Mutating a minibinder against a bacterial MazF family protein

The target was a bacterial MazF family transcriptional regulator.

Target sequence: MMPKPQSGEIWLVRFPFSDLTSAKLRPALILAVHQEEVIIVGIFSKIPAGGLQNSWVLIKNSDAQFAQTGLKKTSLIRTDKIATVSTSVFQRKLGNLSPDLSIKVQKALKIALNLV

Starting binder sequence: DISKESFFILTVDKEGNVTAVMLPNGQILIYKGKTMKEVILNIDLEKLPKKARRKMKRLRELIKELQ

Backbone model:
């Protein structure tokens, strides 16, 4: 029986975060679940030069909480790339965030949504 | 096959402008604004297909929970 996706989980999804015409397999963080409708943000392994924005959360492969994420390398959670999707885009669960990282994501998301 | 899925994307460009793109049932709808909050709250739900309308409502619910 396949487990239902839950908030705070990281899943491999087939979704076009970067452009509209192609979907690559990419990690995504689940923010909220409403039956078959799920709100996600993209996770990216390319780290832009010139510093990080306050709406982004860095997960270093050296962090103690990295292993539980199931990510393969240092990655960037971009809360300024939000999508609402059907569960059909989910391929498999990779892992989940720690409580500490989840707090950072909530703060970053409020910044991205102009709520602070 | 993703072109047949109903979904909604919000992203911020290099200049700080927000673009919302929806692909409900293979149709591309583009909305622009200065902030994600503005785009999410100001899209006219009556002009959206039913599946896209539901997905936008979920985003609006998230904003309420975060406030």
């Amino acid at each position: 029986m396949m487990p239902k996706p839950q908030s705070g989980e990281i899943w491999l999804v087939r979704f076009p975060f970067s452009d509209l015409t192609s979907a690559k397999l990419r990690p995504a963080l689940i923010l909220a679940v409403h039956q078959e409708e799920v709100i996600i943000v993209g996770i990216f392994s390319k780290i832009p030069a010139g510093g990080l924005q306050n709406s982004w959360v860095l997960i270093k492969n050296s962090d103690a909480q990295f292993a539980q994420t199931g990510l393969k390398k240092t990655s960037l959670i971009r809360t300024d790339k939000i999508a609402t999707v059907s569960t059909s885009v989910f391929q498999r669960k990779l892992g989940n965030l720690s409580p500490d990282l989840s707090i950072k994501v909530q703060k970053a998301l409020k910044i991205a949504l102009n709520l602070v | 096959d993703i072109s047949k899925e109903s979904f909604f994307i919000l992203t911020v460009d290099k200049e700080g402008n927000v673009t919302a793109v929806m692909l409900p049932n293979g149709q591309i709808l583009i909305y622009k604004g200065k902030t994600m909050k503005e785009v999410i709250l100001n899209i006219d739900l009556e002009k959206l297909p039913k599946k896209a309308r539901r997905k936008m409502k979920r985003l609006r619910e998230l904003i309420k929970e975060l406030q």

All structures and binding effects described here were predicted by computation, not measured.

The first mutant, L66W, changed the binder's second helix, where L66 rested against target residues Q106, L109, K110 and L115. Predicted binding was much weaker than for the starting design, which remained the current lead. The mutant could not be placed reliably on the target. Tryptophan may have been too bulky for a site that accommodated leucine.

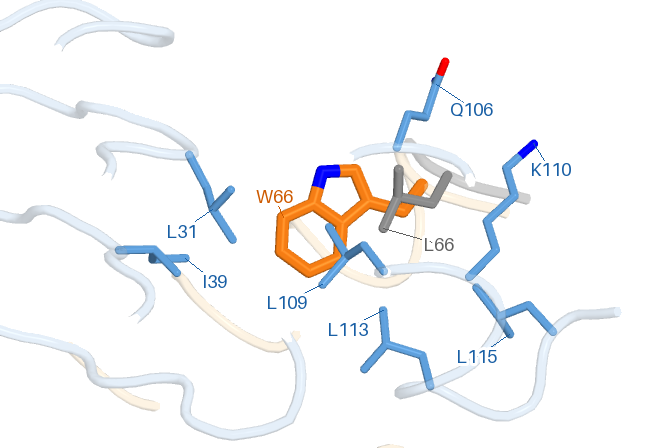
L66W near target Q106, L109, K110 and L115, with the old side chain in gray, the new one in orange and target residues in blue. Only one of the repeated predictions is pictured each time, with dashes for its possible hydrogen bonds; only those that persist from model to model count as bonds in the text.

L66Q replaced the same leucine with glutamine. The modelled interaction got far weaker, again without a dependable binding arrangement. Glutamine is close to leucine in size but polar, so the patch around target L109 and L115 probably needed a hydrophobic partner as well as a good fit.

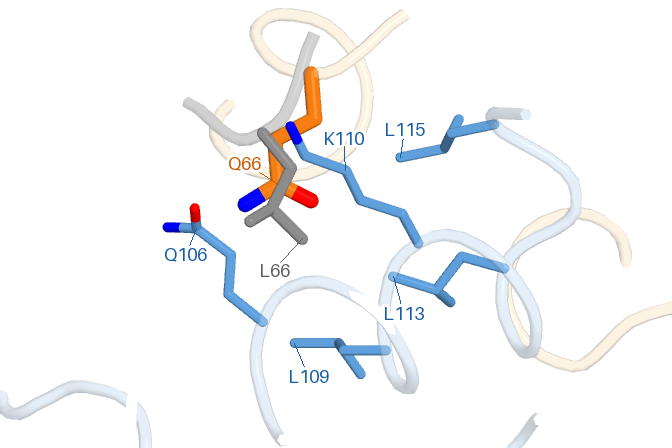
L66Q with target Q106, L109, K110 and L115.

Next, E5F was paired with M36I. The binder's loop residue E5 hydrogen-bonded to target S88, while M36, in the first helix, nestled among target D80, I82, A112 and L113. Together the mutations were predicted to impair binding severely, and the binder's position became uncertain. Phenylalanine cannot make glutamate's hydrogen bond and isoleucine differs from methionine in shape, but this mutant could not separate the two effects.

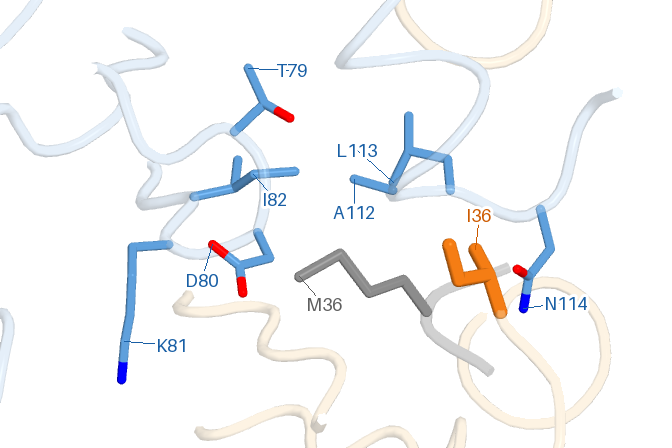
M36I with target D80, I82, A112 and L113.

L62M altered a second-helix leucine that touched target I39. Predicted binding was weaker. The methionine reached target L31 and L109 as well as I39, and some packing appeared elsewhere, but binder T11 lost its hydrogen bond to target K81 and binder R58 its salt bridge to target E37. The added packing may not have repaid those losses or the cost of ordering a more flexible side chain.

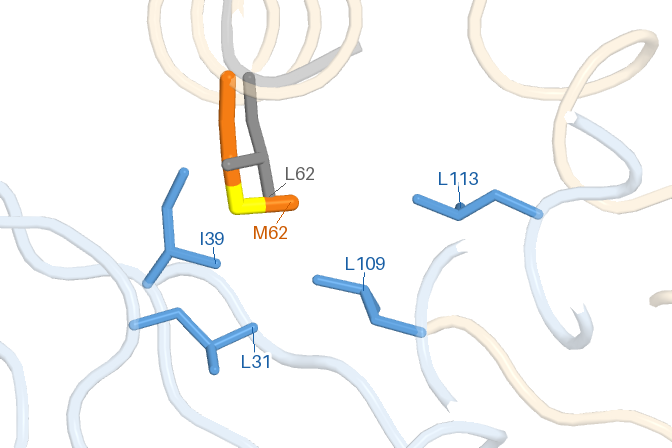
L62M with target L31, I39, L109 and L113.

F7K and I9K together put two lysines into the binder's first strand, where F7 lay against target F15 and V85, and I9 against target F15 and P16. The modelled interaction got weaker, and no trustworthy arrangement emerged. Losing hydrophobic cover around target F15 was a plausible cause, though either mutation could have been responsible.

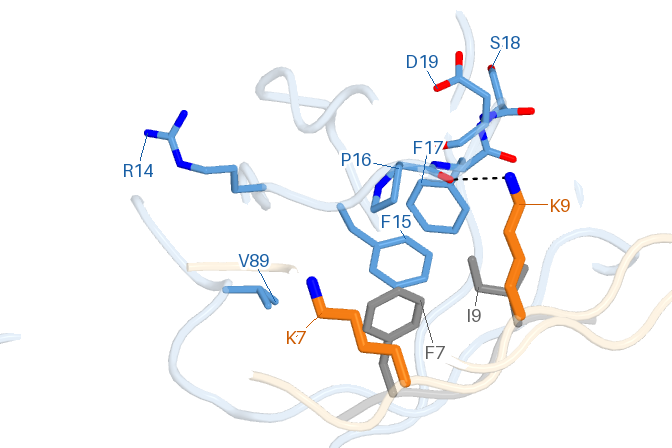
F7K and I9K with target F15, P16, F17 and V89.

Another mutant combined L23Y, in the second strand, with K37R, in the first helix. L23 only grazed target L20, and K37 leaned on target L115. Predicted binding was essentially unchanged, and the current lead was kept. The tyrosine packed against target L20 and hydrogen-bonded to its backbone, whereas the arginine made only glancing contact with target L113, N114 and L115. The two polar links lost with L62M disappeared here too, so gains and losses may have cancelled.

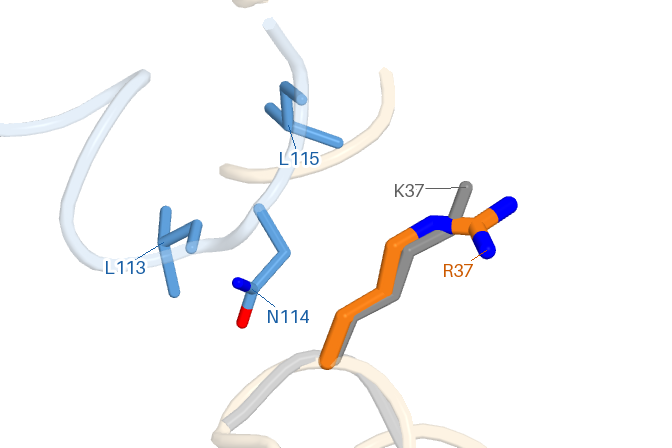
K37R with target L113, N114 and L115.

M36I was then tried alone, changing the methionine that sat among target D80, I82, A112 and L113. It was predicted to impair binding greatly, showing that it could do so without E5F. The model gave no reliable placement. Isoleucine branches next to the backbone and is shorter than methionine, so it probably could not reach into the same space.

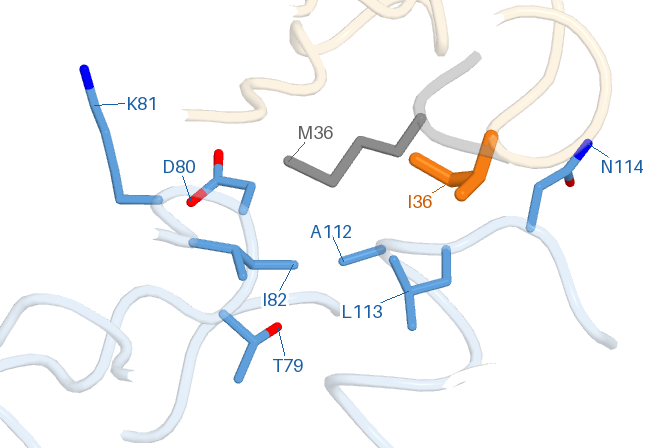
M36I with target D80, K81, I82, A112, L113 and N114.

V21M came together with I40R. In the binder's second strand V21 contacted target L20, and in its first helix I40 just brushed target L113. The modelled interaction became much weaker, with no well-defined complex to inspect. Arginine may have brought charge into a hydrophobic spot, or methionine may have crowded its neighbours, but neither was tested alone.

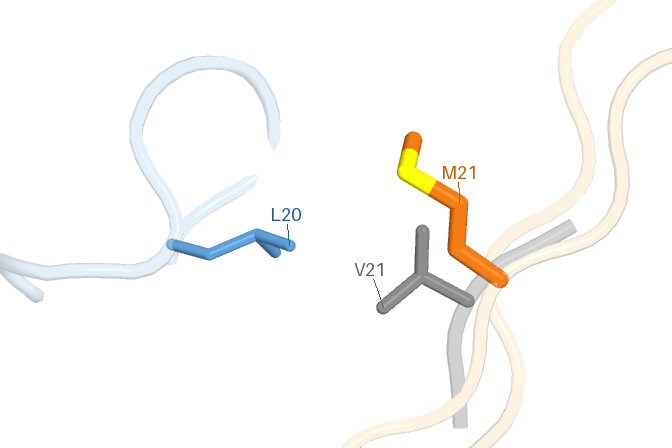
V21M with target L20.

F7K by itself removed the aromatic ring that lay against target F15 and V85. This mutant's predicted binding was weaker than the current lead's. The lysine still touched F15 but no longer V85, and binder T11 lost its hydrogen bond to target K81. Despite new contacts elsewhere, a thin, charged side chain seemed a poor substitute for a ring on this hydrophobic patch.

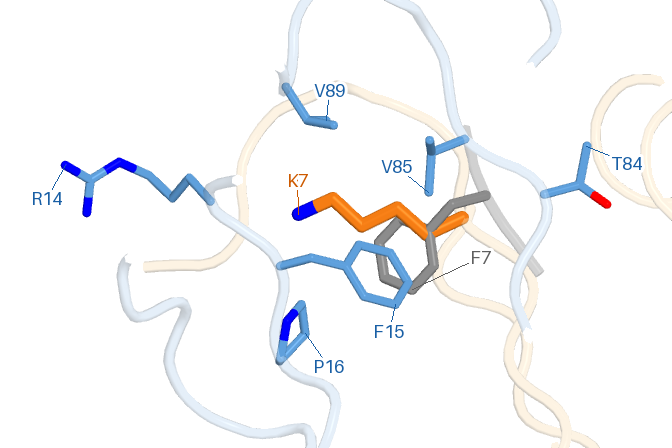
F7K with target F15, P16, T84 and V85.

L59E placed an acid in the second helix, where L59 made only faint contact with target I39 and T84. Much weaker predicted binding followed, and the binder had no convincing position on the target. A charge near target I39 would probably be costly to bury, however little the original leucine had touched.

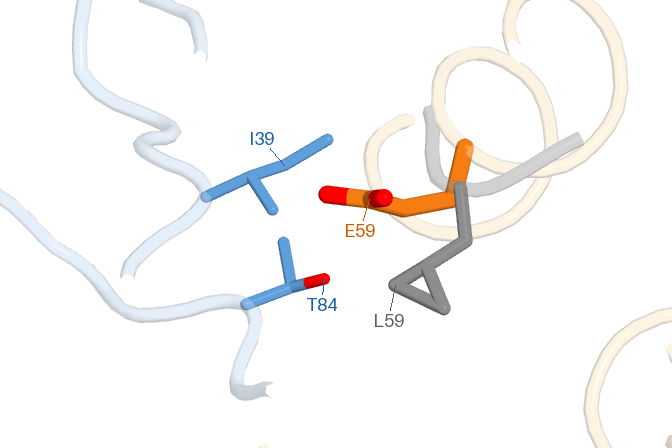
L59E with target I39 and T84.

F8I changed a first-strand residue whose backbone hydrogen-bonded to the backbone of target T84. The modelled interaction got much stronger, and this mutant became the current lead. I8 kept that bond and added another from its backbone to T84. Binder M36 gained a backbone hydrogen bond to target N114 and binder L59 settled against T84, although the bond between binder T11 and target K81 was lost. Since the new contacts did not involve the isoleucine side chain, its effect was probably indirect: branching near the backbone favors a strand conformation and may have helped seat the binder.

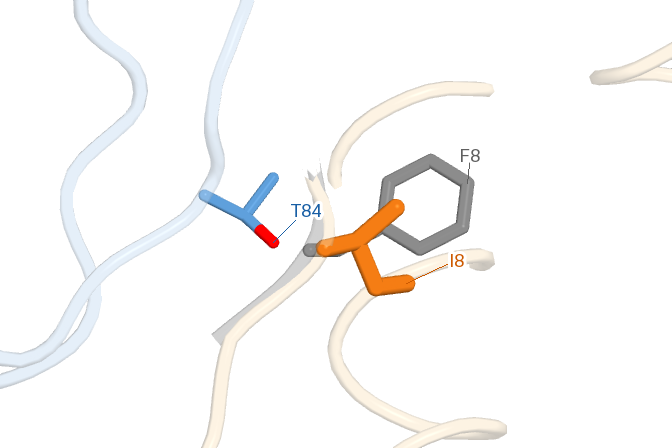
F8I with target T84.

With F8I carried forward, T35I and R54K were added. The binder's loop residue T35 touched target N114, and R54, in the second helix, packed against target E37 and formed a salt bridge with it. Predicted binding was far weaker, and the binding mode was left unresolved. Isoleucine lacks threonine's hydroxyl, and lysine keeps arginine's charge but has less reach, so either could have disturbed a polar contact.

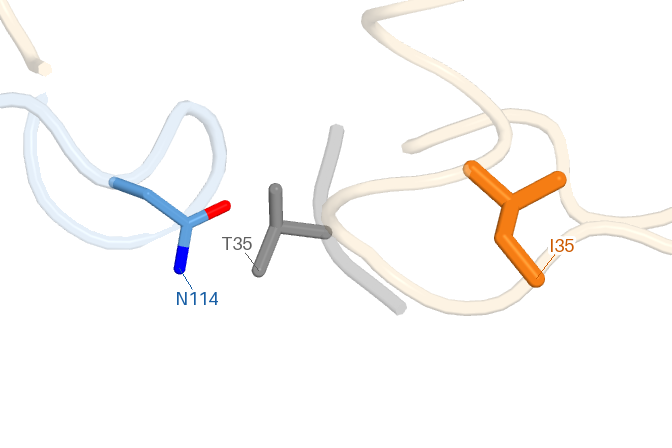
T35I with target N114.

The next mutant carried I9K and L59F. In the current lead, I9 contacted target F15, F17 and A83, and L59 contacted target I39 and T84. The pair was predicted to improve binding, and both mutations joined F8I in the current lead. K9 still lay along F15 and F17 and now hydrogen-bonded to the backbone of target P16, while F59 spread across target I39, I82, A83 and T84. Lysine's hydrocarbon stem and polar tip apparently both found partners, and the larger ring probably filled spare room. The share due to each mutation remained unknown.

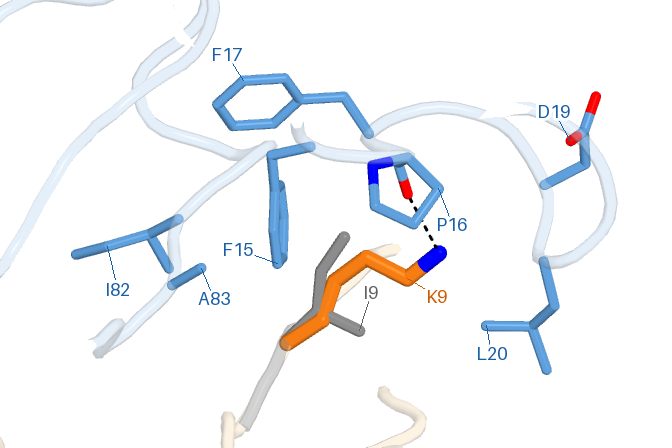
I9K with target F15, P16, F17 and A83.

M36P and K55R followed. Binder M36 packed among target D80, I82, A112 and L113, with its backbone bonded to N114. Binder K55, in the second helix, formed a salt bridge with target E37, touched T84 and V85, and hydrogen-bonded to T84 and S86. The modelled interaction weakened sharply. Proline retained only the L113 contact, and arginine kept the salt bridge and T84 packing but lost V85 and the hydrogen bonds. Proline's short ring and lack of a backbone NH could explain the losses at position 36, though both mutations may have contributed.

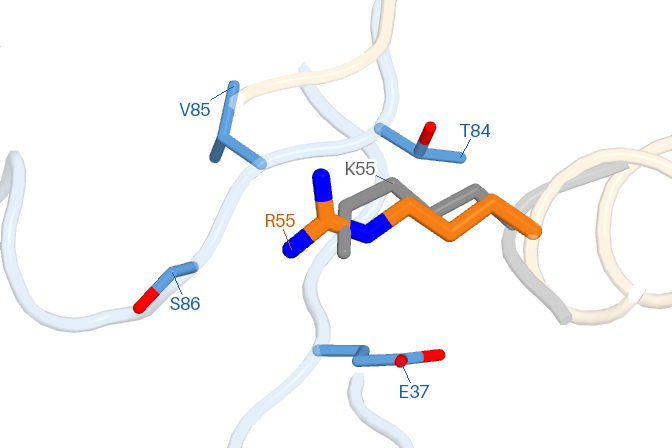
K55R with target E37, T84, V85 and S86.

E5F was next combined with M36L. Binder E5 hydrogen-bonded to target S88 and touched V89, while M36 held the contacts just described. These mutations were predicted to impair binding heavily, leaving no credible bound arrangement. The result fitted a need for methionine's long, unbranched chain at position 36, but E5F prevented a clean verdict on leucine.

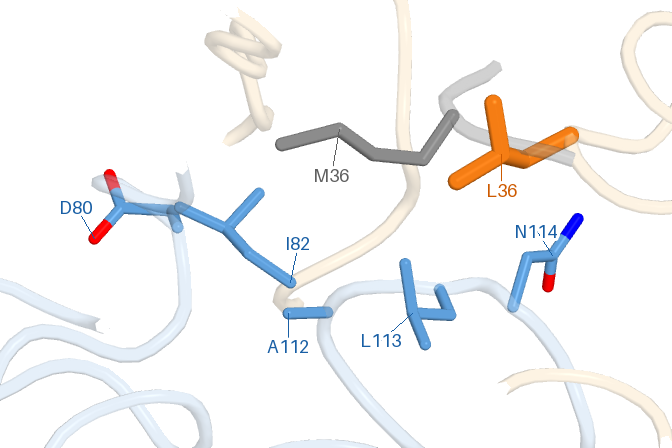
M36L with target D80, I82, A112, L113 and N114.

T11E and P24A changed the first and second strands, respectively. By now T11 only skimmed target F17, D80 and K81, and P24 had no consistent contact with the target. Predicted binding was stronger, and both mutations were kept. E11 formed a salt bridge with target K81, and neighbouring binder V12 gained a backbone-to-backbone hydrogen bond with target D80. Some contacts faded, including that of binder E5 with target S88. Charge pairing and a longer run of strand bonds were the likeliest explanation, though P24A could have helped through the binder's fold.

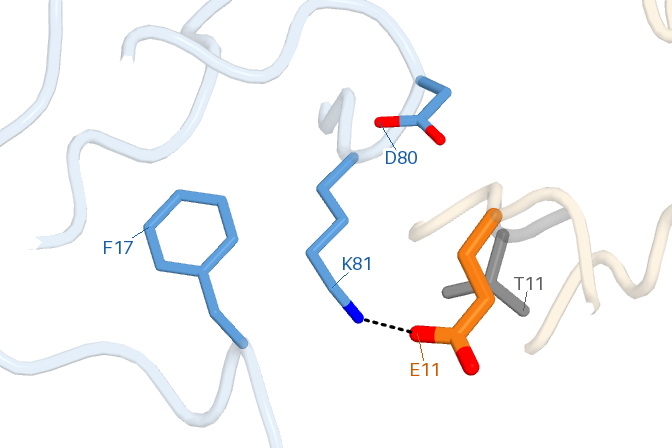
T11E with target F17, D80 and K81.

This mutant was the best design overall. It carried F8I, I9K, T11E, P24A and L59F, its interface was modelled with confidence, and its predicted binding was much stronger than that of the starting design.

Final binder sequence: DISKESFIKLEVDKEGNVTAVMLANGQILIYKGKTMKEVILNIDLEKLPKKARRKMKRFRELIKELQ

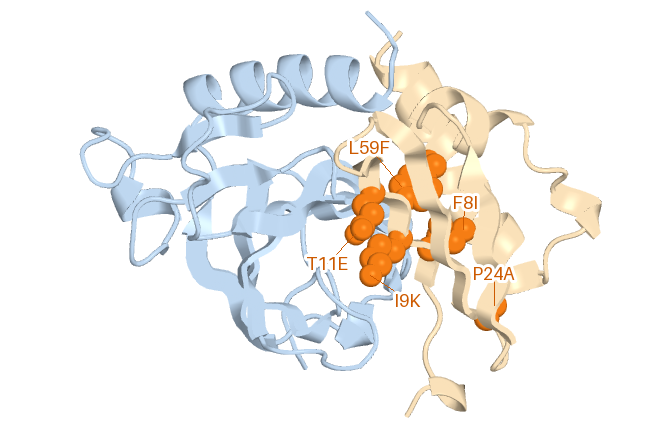
The final complex, with the target in pale blue, the binder in pale orange and side chains that differ from the start as orange spheres.

Taken together, the predictions favored a binder whose first strand paired with the target backbone, linking binder positions 8, 10 and 12 to target T84, I82 and D80. Isoleucine at position 8 gave the clearest gain. Along that strand, the favored design had an aromatic ring at 7 against target F15 and V85, a lysine at 9 reaching past F15 and F17 to the P16 backbone, and an acid at 11 facing target K81.

In the helices, the predictions favored methionine at binder position 36, a hydrophobic residue such as phenylalanine at 59, and leucines at 62 and 66, while the basic R54, K55 and R58 surrounded target E37. Support for K9, E11 and F59 came only from double mutants. The changes to avoid were charge at 7 or 59, a much bulkier or polar residue at 66, methionine at 62, and isoleucine at 36, where leucine and proline were also suspect.